# Redesigning a minibinder for an ASCH domain-containing protein

The target was an ASCH domain-containing protein from Gammaproteobacteria.

Target sequence: MIINGIEITKGLIVDKPWIDLILNGEKTWEMRTYSTKYRGQFALIEKGTGLIVGVSTLVDALNPLLPNELMLFFEKHRVDYKSQPELLKWNTPWVLDQSHRVTPTKYKHKQGAVIWVNL

Starting binder: MSELERQLEELAEEFSADLSGEDRERFRKIFEEVKDFWLDFLEDVKPRGPAFVREVMKYYLNALKQRVLNR

This is the structural model for those sequences.
């Protein structure tokens, strides 16, 4: 799929409020349960809308954080683990860079991926 | 010692059992530094049930083990 003149083949579904924080550059760590070897650009899909609303770049995946580090690095991950303890399994930072909004665009869901949306 | 702390200690021994002497010492040292903070978090997840509590323990003990092994 071509977005702003660049072919992007992977998307990630992210919910509010975190997707807006990523798009504004305020959240640079997307917290996941598992690591990934993928590096490169991907589309940000707002959960529940079927729309691509931005693009980001996955530049690194860090080792899982310890519980005390979740508090220390709130400004990067923006997950309030105290209010939502069910999210504690999300302890693995995917480091993002160059996140920006695009004109909201429908995408066609392709089969074959569990974590990533194929575009 | 609370039941929660006892369960966490038991799992910590299981996760560190196959570590070398130096790595096991590092694992135990870091674990003792952070254990009280972990127990506070685990109290927040107790309403989710004992199976979920045990999964959270495993996620973070694995994180500690990876930290020790991946220096």
């Amino acid at each position: 799929m071509i977005i702003n003149g660049i072919e992007i083949t992977k998307g990630l579904i992210v919910d509010k409020p975190w997707i807006d924080l990523i798009l504004n550059g305020e959240k640079t760590w997307e917290m996941r349960t598992y690591s990934t070897k993928y590096r490169g650009q991907f589309a940000l899909i707002e959960k529940g809308t079927g729309l691509i609303v931005g693009v980001s770049t996955l530049v690194d995946a860090l080792n899982p954080l310890l519980p005390n580090e979740l508090m220390l690095f709130f400004e990067k991950h923006r997950v309030d683990y105290k209010s939502q303890p069910e999210l504690l399994k999300w302890n693995t930072p995917w480091v993002l860079d160059q996140s920006h909004r695009v004109t909201p665009t429908k995408y066609k869901h392709k089969q074959g991926a569990v974590i990533w949306v194929n575009l | 010692m609370s039941e929660l702390e006892r369960q966490l200690e038991e799992l910590a021994e299981e996760f560190s059992a196959d570590l070398s002497g130096e790595d096991r010492e590092r694992f135990r040292k870091i674990f003792e530094e952070v254990k009280d903070f972990w127990l506070d978090f685990l109290e927040d997840v107790k309403p989710r049930g004992p199976a979920f509590v045990r999964e959270v323990m495993k996620y973070y003990l694995n994180a500690l083990k990876q930290r020790v092994l991946n220096r």

All structures and binding effects described here were computed, and none was measured.

## Step 1: F52H

The verdict on F52H was essentially unchanged predicted binding. In the binder's third helix, F52 had rested against target E86, which the smaller, more polar histidine only grazed. Binder D44 gained a salt bridge to target K82, but with no net benefit, the starting design remained the parent sequence.

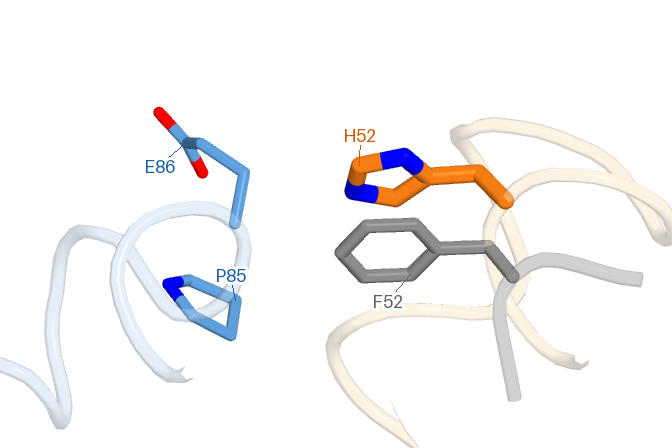
F52H beside target P85 and E86, with the old side chain in gray, the new one in orange and target residues in blue. In every panel, a dashed line is a polar contact in that particular model; the text counts only contacts that most of the models share.

## Step 2: L4I

Due to L4I, the modelled interaction was reinforced, and the change was kept. Neither leucine nor isoleucine at this first-helix position made lasting contact with the target. Binder R48 newly leaned against target P85, but the contacts offered no direct explanation for the gain.

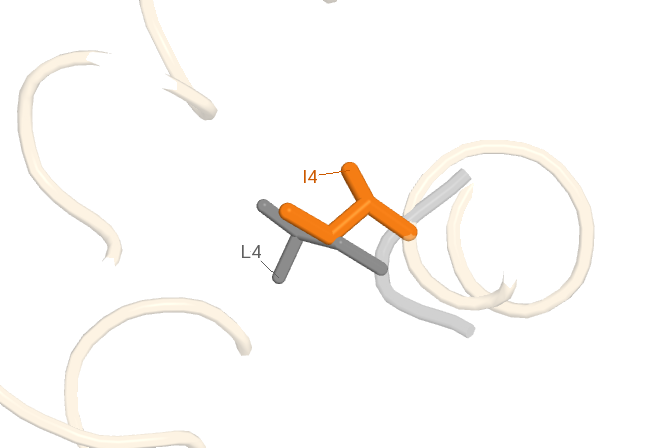
L4I, with no target residue near enough to be drawn.

## Step 3: W38I+R48W+V56W

The W38I+R48W+V56W variant's predicted affinity was far lower than that of the parent sequence, and it was discarded. In the parent's second helix, W38 had covered target L66 and P67 while R48 paired with target E86. In the third, V56 had met target L88.

The variant could not be placed reliably on the target. Losing a charge pair, shrinking one hydrophobic side chain or crowding the interface with tryptophan could each have contributed.

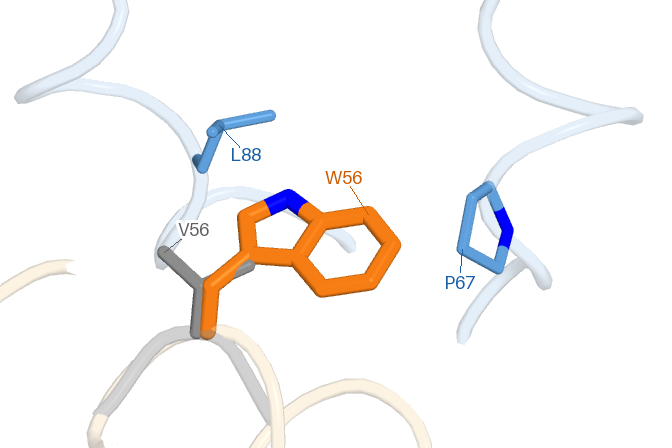
V56W near target P67 and L88, with the variant laid onto the earlier design's pose.

## Step 4: V34R+R48K+F52A

For V34R+R48K+F52A, the verdict was reduced predicted binding, so the parent sequence stayed. On the second helix, R34 reached target N68 better than valine had, and K48 preserved the salt bridge to target E86. However, A52 gave up phenylalanine's contacts with target P85 and E86. Binder Y60 also lost its hold on target L70 and N91 and its hydrogen bond to the L88 backbone, so the cost may have been spread across the interface.

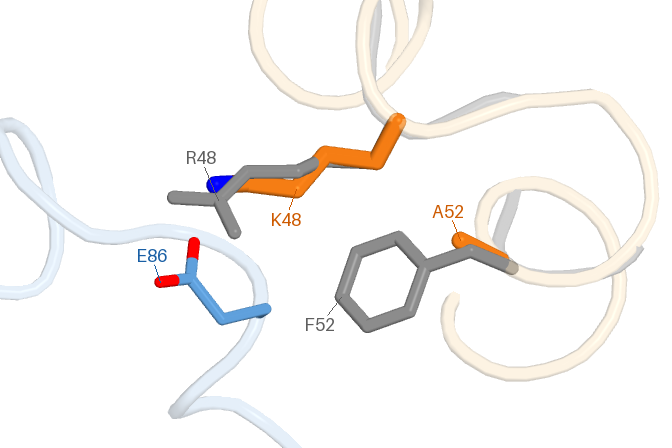
R48K and F52A near target E86, with the old binder laid onto the new pose.

## Step 5: F52L+Y60M+Q66R

With F52L+Y60M+Q66R, the computed interaction was severely undermined, and the set was rejected. All three positions lay on the third helix. F52 had contacted target P85 and E86, Q66 had met target P64, and Y60 had nestled among target L65, L66, P67, L70, L88 and N91. No trustworthy bound structure emerged for the variant, so the loss could not be traced to any one change.

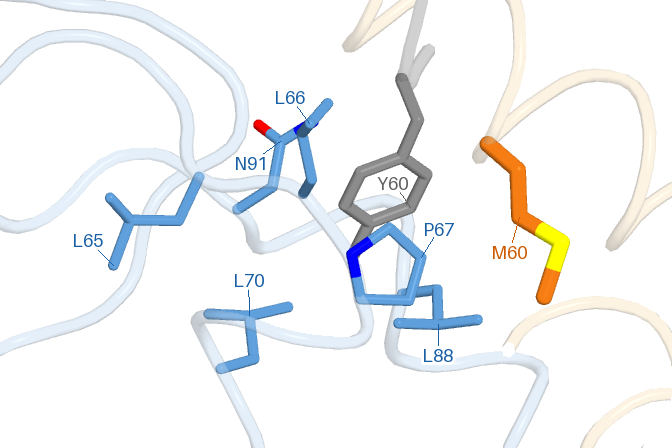
Y60M with target L65, L66, P67, L70, L88 and N91.

## Step 6: I4L+F52A+Y60F

The I4L+F52A+Y60F variant's modelled affinity seemed about the same as that of the parent sequence, which was retained. Binder position 4 stayed off the interface, and A52 again let go of target P85 and E86. Lacking tyrosine's hydroxyl, F60 lost the backbone hydrogen bond and touched only target P67 and L88.

Among other shifts, binder R48 traded its salt bridge for a hydrogen bond to the target's S83 backbone, and binder D44 paired with target K82. Such rearrangements may have offset the losses.

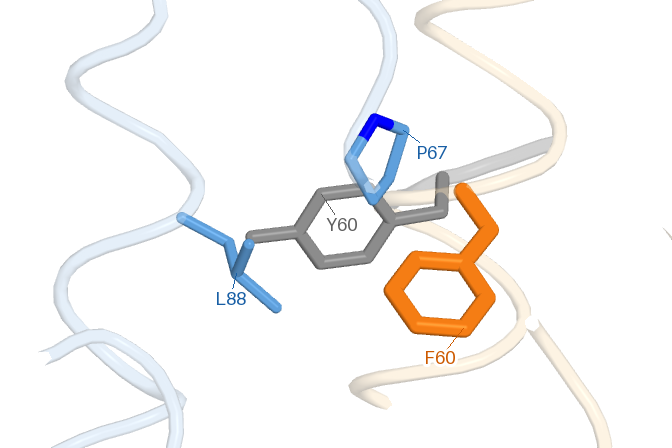
Y60F near target P67 and L88, with the old binder laid onto the new pose.

## Step 7: E55K+Y60M+Q66R

The verdict on E55K+Y60M+Q66R was greatly improved predicted binding, and this third-helix variant became the parent sequence. R66 kept glutamine's contact with target P64, and its long, donor-rich side chain added hydrogen bonds to target N91 and the T33 backbone. Flexible, nonpolar M60 settled against target P67 and L88.

Neither E55 nor K55 steadily engaged the target. Yet Y60M+Q66R had fared badly in step 5, with F52L in place of E55K, so context evidently mattered. The charge reversal might have suited the acidic target E86 at a distance, but the contacts did not establish this.

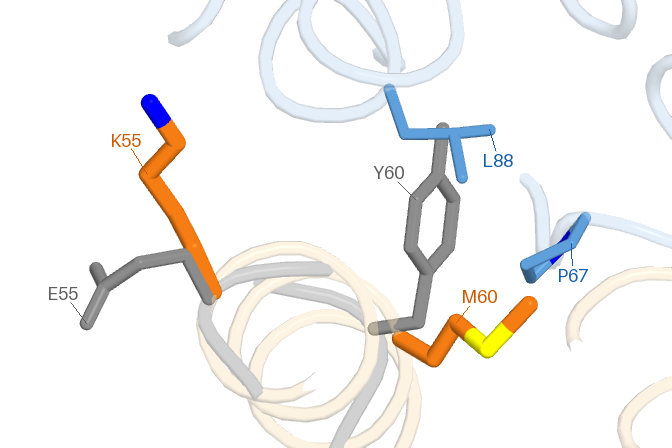
Y60M and E55K with target P67 and L88, the old binder laid onto the new pose.

## Step 8: D40E

D40E left the predicted interaction largely undisturbed and was not adopted. On the second helix, D40 had paired with target K82 in the starting design, but by now it had no persistent partner, and the longer glutamate found none either. Nearby, binder F37 gained contact with target P67 while binder F41 lost it with target M71.

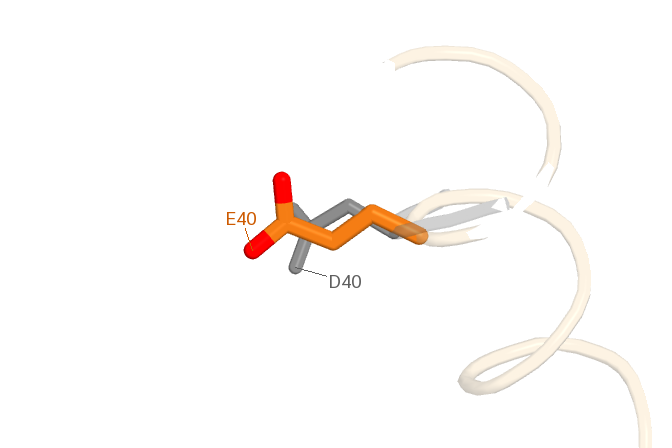
D40E, with no target residue within drawing range.

## Step 9: G21P+F52L+A63S

Compared with the parent sequence, G21P+F52L+A63S had higher predicted affinity, and all three changes were carried forward. Binder position 21, in the second helix, stayed clear of the target. L52 only skimmed target P85 and E86, where phenylalanine had sat more firmly. S63, like alanine, lay lightly against target L65, L66 and N91, and it also brushed P67.

These contacts did not explain the gain. Proline might have helped by restricting the binder's backbone, but it was never tested alone.

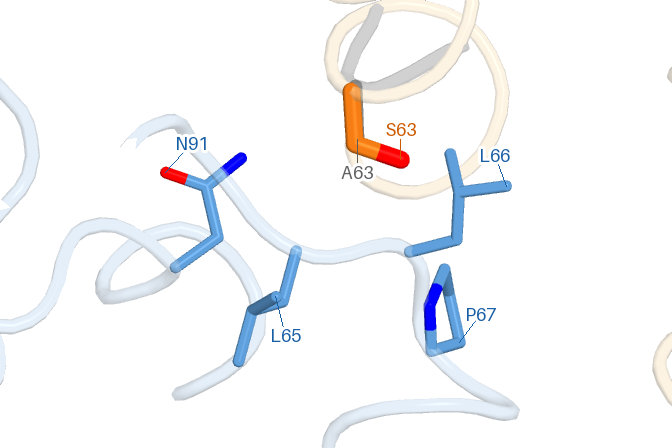
A63S among target L65, L66, P67 and N91.

## Step 10: F37Y

The computed verdict on F37Y was little change in binding, and phenylalanine stayed. From the second helix, F37 had lain across target P67, N68 and M71. Tyrosine held on to N68 and M71 but slipped off P67, and its added hydroxyl made no hydrogen bond to the target.

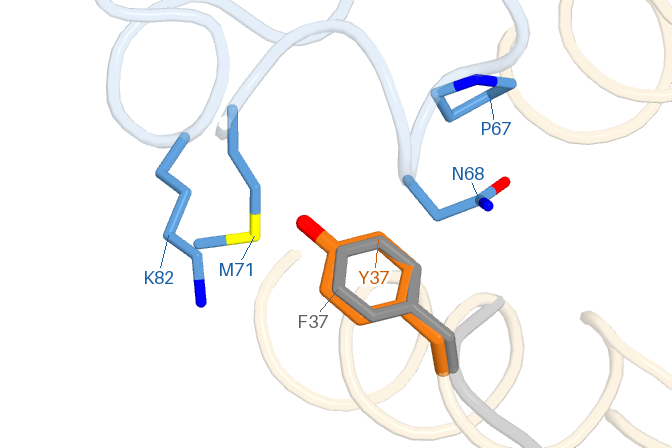
F37Y beside target P67, N68, M71 and K82.

## Step 11: F41I+M60L+R71M

Due to F41I+M60L+R71M, the predicted interaction was badly weakened, and the variant was dropped. The ring of F41, on the second helix, had spanned target M71, Y81, K82, P85 and L88. The smaller isoleucine made only glancing contact with P67, M71 and L88. Binder L60 kept target P67 but lost L88, and at the binder's tail, M71 gave up arginine's faint contact with target P64.

Poorer filling of the hydrophobic patch around target L88 was a plausible cause, though the changes were not separated.

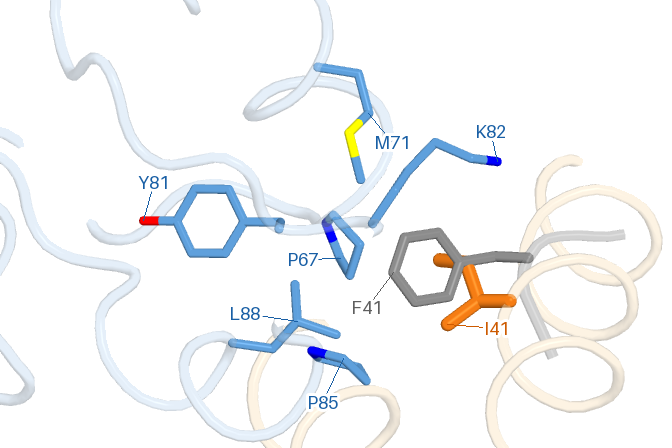
F41I among target P67, M71, Y81, K82, P85 and L88.

## Step 12: W38F+S63A+R67A

The expected affinity of W38F+S63A+R67A fell far below that of the parent sequence, which stayed in place. Binder F38 still met target P67, and A63 made the same light contacts as serine. The conspicuous difference lay late in the third helix, where R67 had hydrogen-bonded to the target's P64 backbone, run alongside L66 and formed a salt bridge with E69. Alanine merely brushed L66, making it the likeliest contributor, though binder V34 also lost target N68 and binder R66 lost target T92.

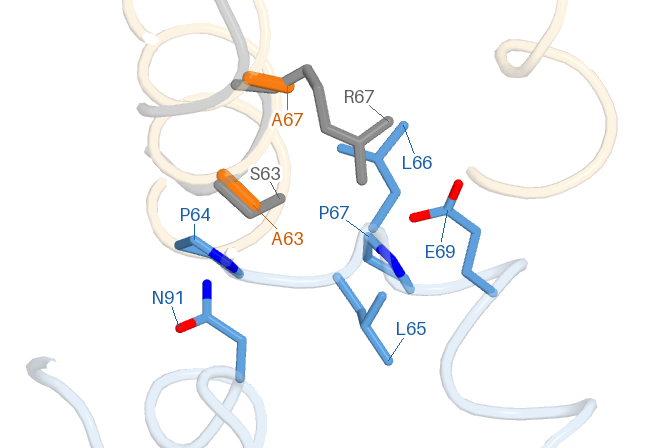
S63A and R67A with target P64, L65, L66, P67, E69 and N91.

## Step 13: R67Y

On R67Y alone, the verdict was reduced predicted binding, so arginine was retained. Tyrosine preserved the contact with target L66 but replaced neither the salt bridge to E69 nor the hydrogen bond to the P64 backbone. A new hydrogen bond from binder S63 to target N91 did not make up the difference. This single change suggested that the site needed arginine's charged, hydrogen-bonding tip as well as its bulk.

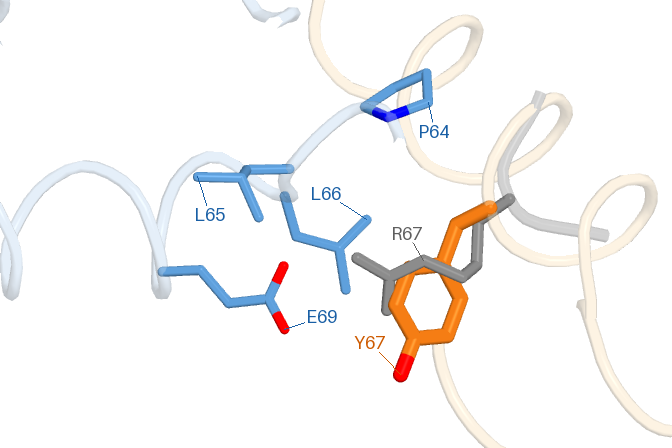
R67Y beside target P64, L65, L66 and E69.

## Step 14: R66K

After R66K, the modelled interaction was about as strong as before, and the parent sequence was kept. Lysine still lay against target P64 and hydrogen-bonded to the T33 backbone, but it lost arginine's bonds to target N91 and T92. Those bonds therefore appeared dispensable, at least while a long, positive side chain maintained the other contacts.

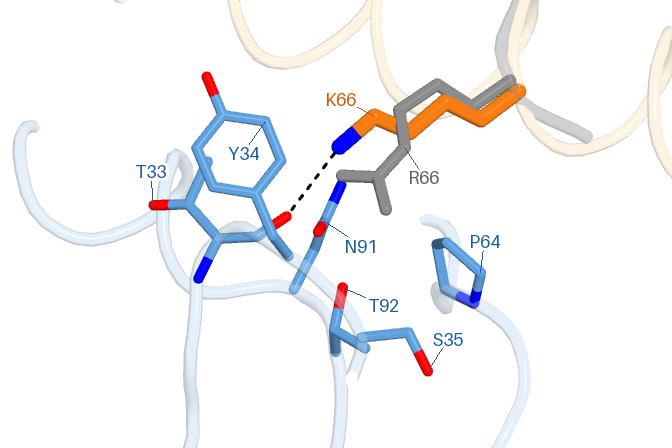
R66K with target T33, Y34, S35, P64, N91 and T92.

## Step 15: W38S+F41Y+M60Y

The W38S+F41Y+M60Y variant's computed affinity was much lower than the parent's, and it was set aside. The small S38 lost tryptophan's contact with target P67. Y41 hydrogen-bonded to the target's Y81 backbone but no longer nestled against Y81 and K82, while Y60 reached target L66 and P67 without methionine's contact with L88.

Tyrosine had served at binder position 60 in earlier designs, so the combined loss of nonpolar contact seemed a better explanation than that residue alone.

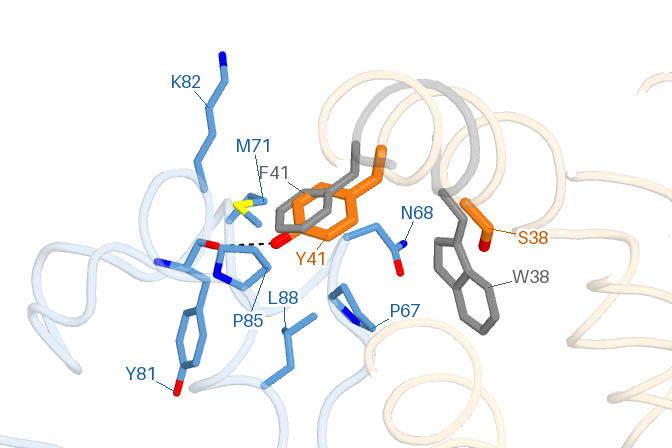
F41Y and W38S with target P67, N68, M71, Y81, K82, P85 and L88.

## Step 16: I30L

The verdict on I30L was no real change in predicted binding, and it was not kept. I30, on the second helix, had only grazed target L66, and leucine made no lasting contact at all. That marginal touch apparently contributed little.

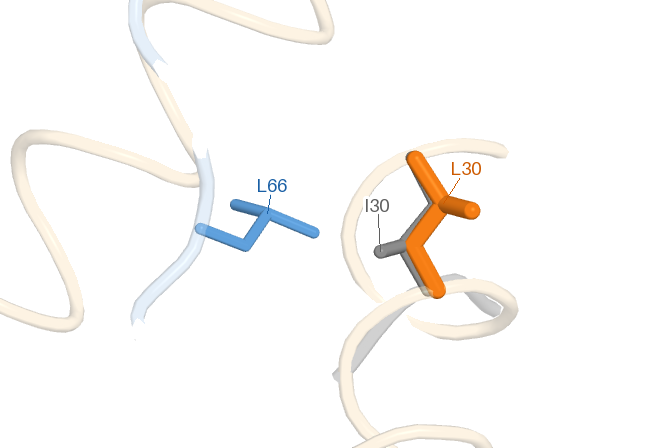
I30L near target L66.

## Step 17: I30V

With I30V, the computed interaction was likewise undisturbed, and isoleucine stayed. The shorter valine still skimmed target L66, while binder S63 gained firmer contact with L66 and a hydrogen bond to target N91. Position 30 seemed to tolerate any of these similar aliphatic side chains.

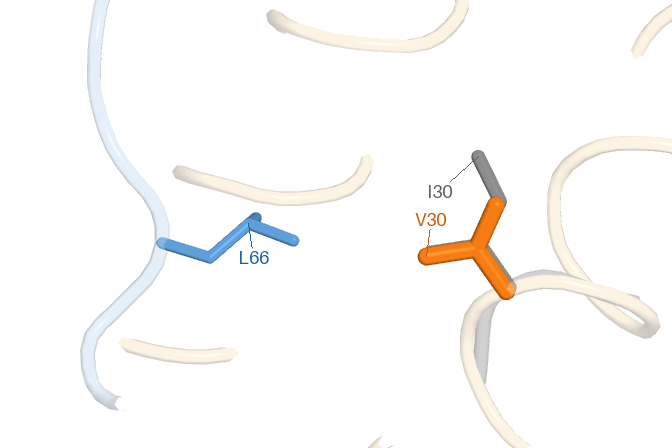
I30V near target L66.

## Step 18: F37Y+F41Y+R66W

Predicted affinity for F37Y+F41Y+R66W was lower than for the parent sequence, and the variant was rejected. Binder Y37 touched only target N68. Y41 again bonded to the target's Y81 backbone and kept P85 and L88, but neither ring now covered target M71. W66 lay against target N63 and P64 without arginine's hydrogen bonds to T33, N91 and T92.

Since F37Y alone had been neutral, the other changes, or the two tyrosines together, probably accounted for the decline.

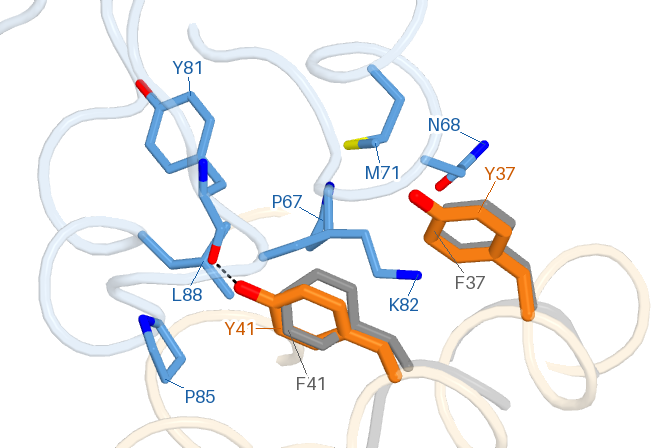
F41Y and F37Y with target P67, N68, M71, Y81, K82, P85 and L88.

## The final design

The best design was the one from step 9, carrying L4I+G21P+F52L+E55K+Y60M+A63S+Q66R. It was predicted to bind far better than the starting design, and its interface was modelled with confidence.

Final binder: MSEIERQLEELAEEFSADLSPEDRERFRKIFEEVKDFWLDFLEDVKPRGPALVRKVMKYMLNSLKRRVLNR

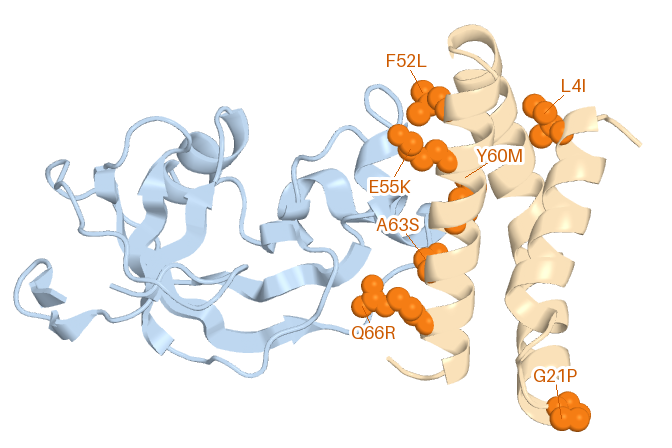
The whole final complex, with the target in pale blue, the binder in pale orange and side chains that differ from the start as orange spheres.

## What this target wants from a binder

The predictions favored a hydrophobic face on the binder's second and third helices. Phenylalanine at 41 spanned target M71, Y81, K82, P85 and L88, with aromatic F37 and W38 covering target P67. Methionine at 60 bridged target P67 and L88, although tyrosine and phenylalanine also did so in earlier backgrounds. Binder V45, V56, Y59 and L64 completed the face.

Around it, the predictions favored long, positive side chains: arginine at 67 for target E69 and the P64 backbone, arginine or lysine at 66 for the target's T33 backbone, and arginine at 48 opposite target E86. Binder positions 30, 37 and 40 tolerated conservative swaps. I4 helped from outside the interface, while P21 and K55 arrived only in groups and could not be credited individually.

The clearest thing to avoid was replacing binder R67 with an uncharged residue. Variants that altered W38 or F41, or lost the contact between position 60 and target L88, also fared worse in the predictions, though always with other changes present. Extra hydrogen bonds did not rescue designs that had given up hydrophobic coverage or the salt bridge to target E69.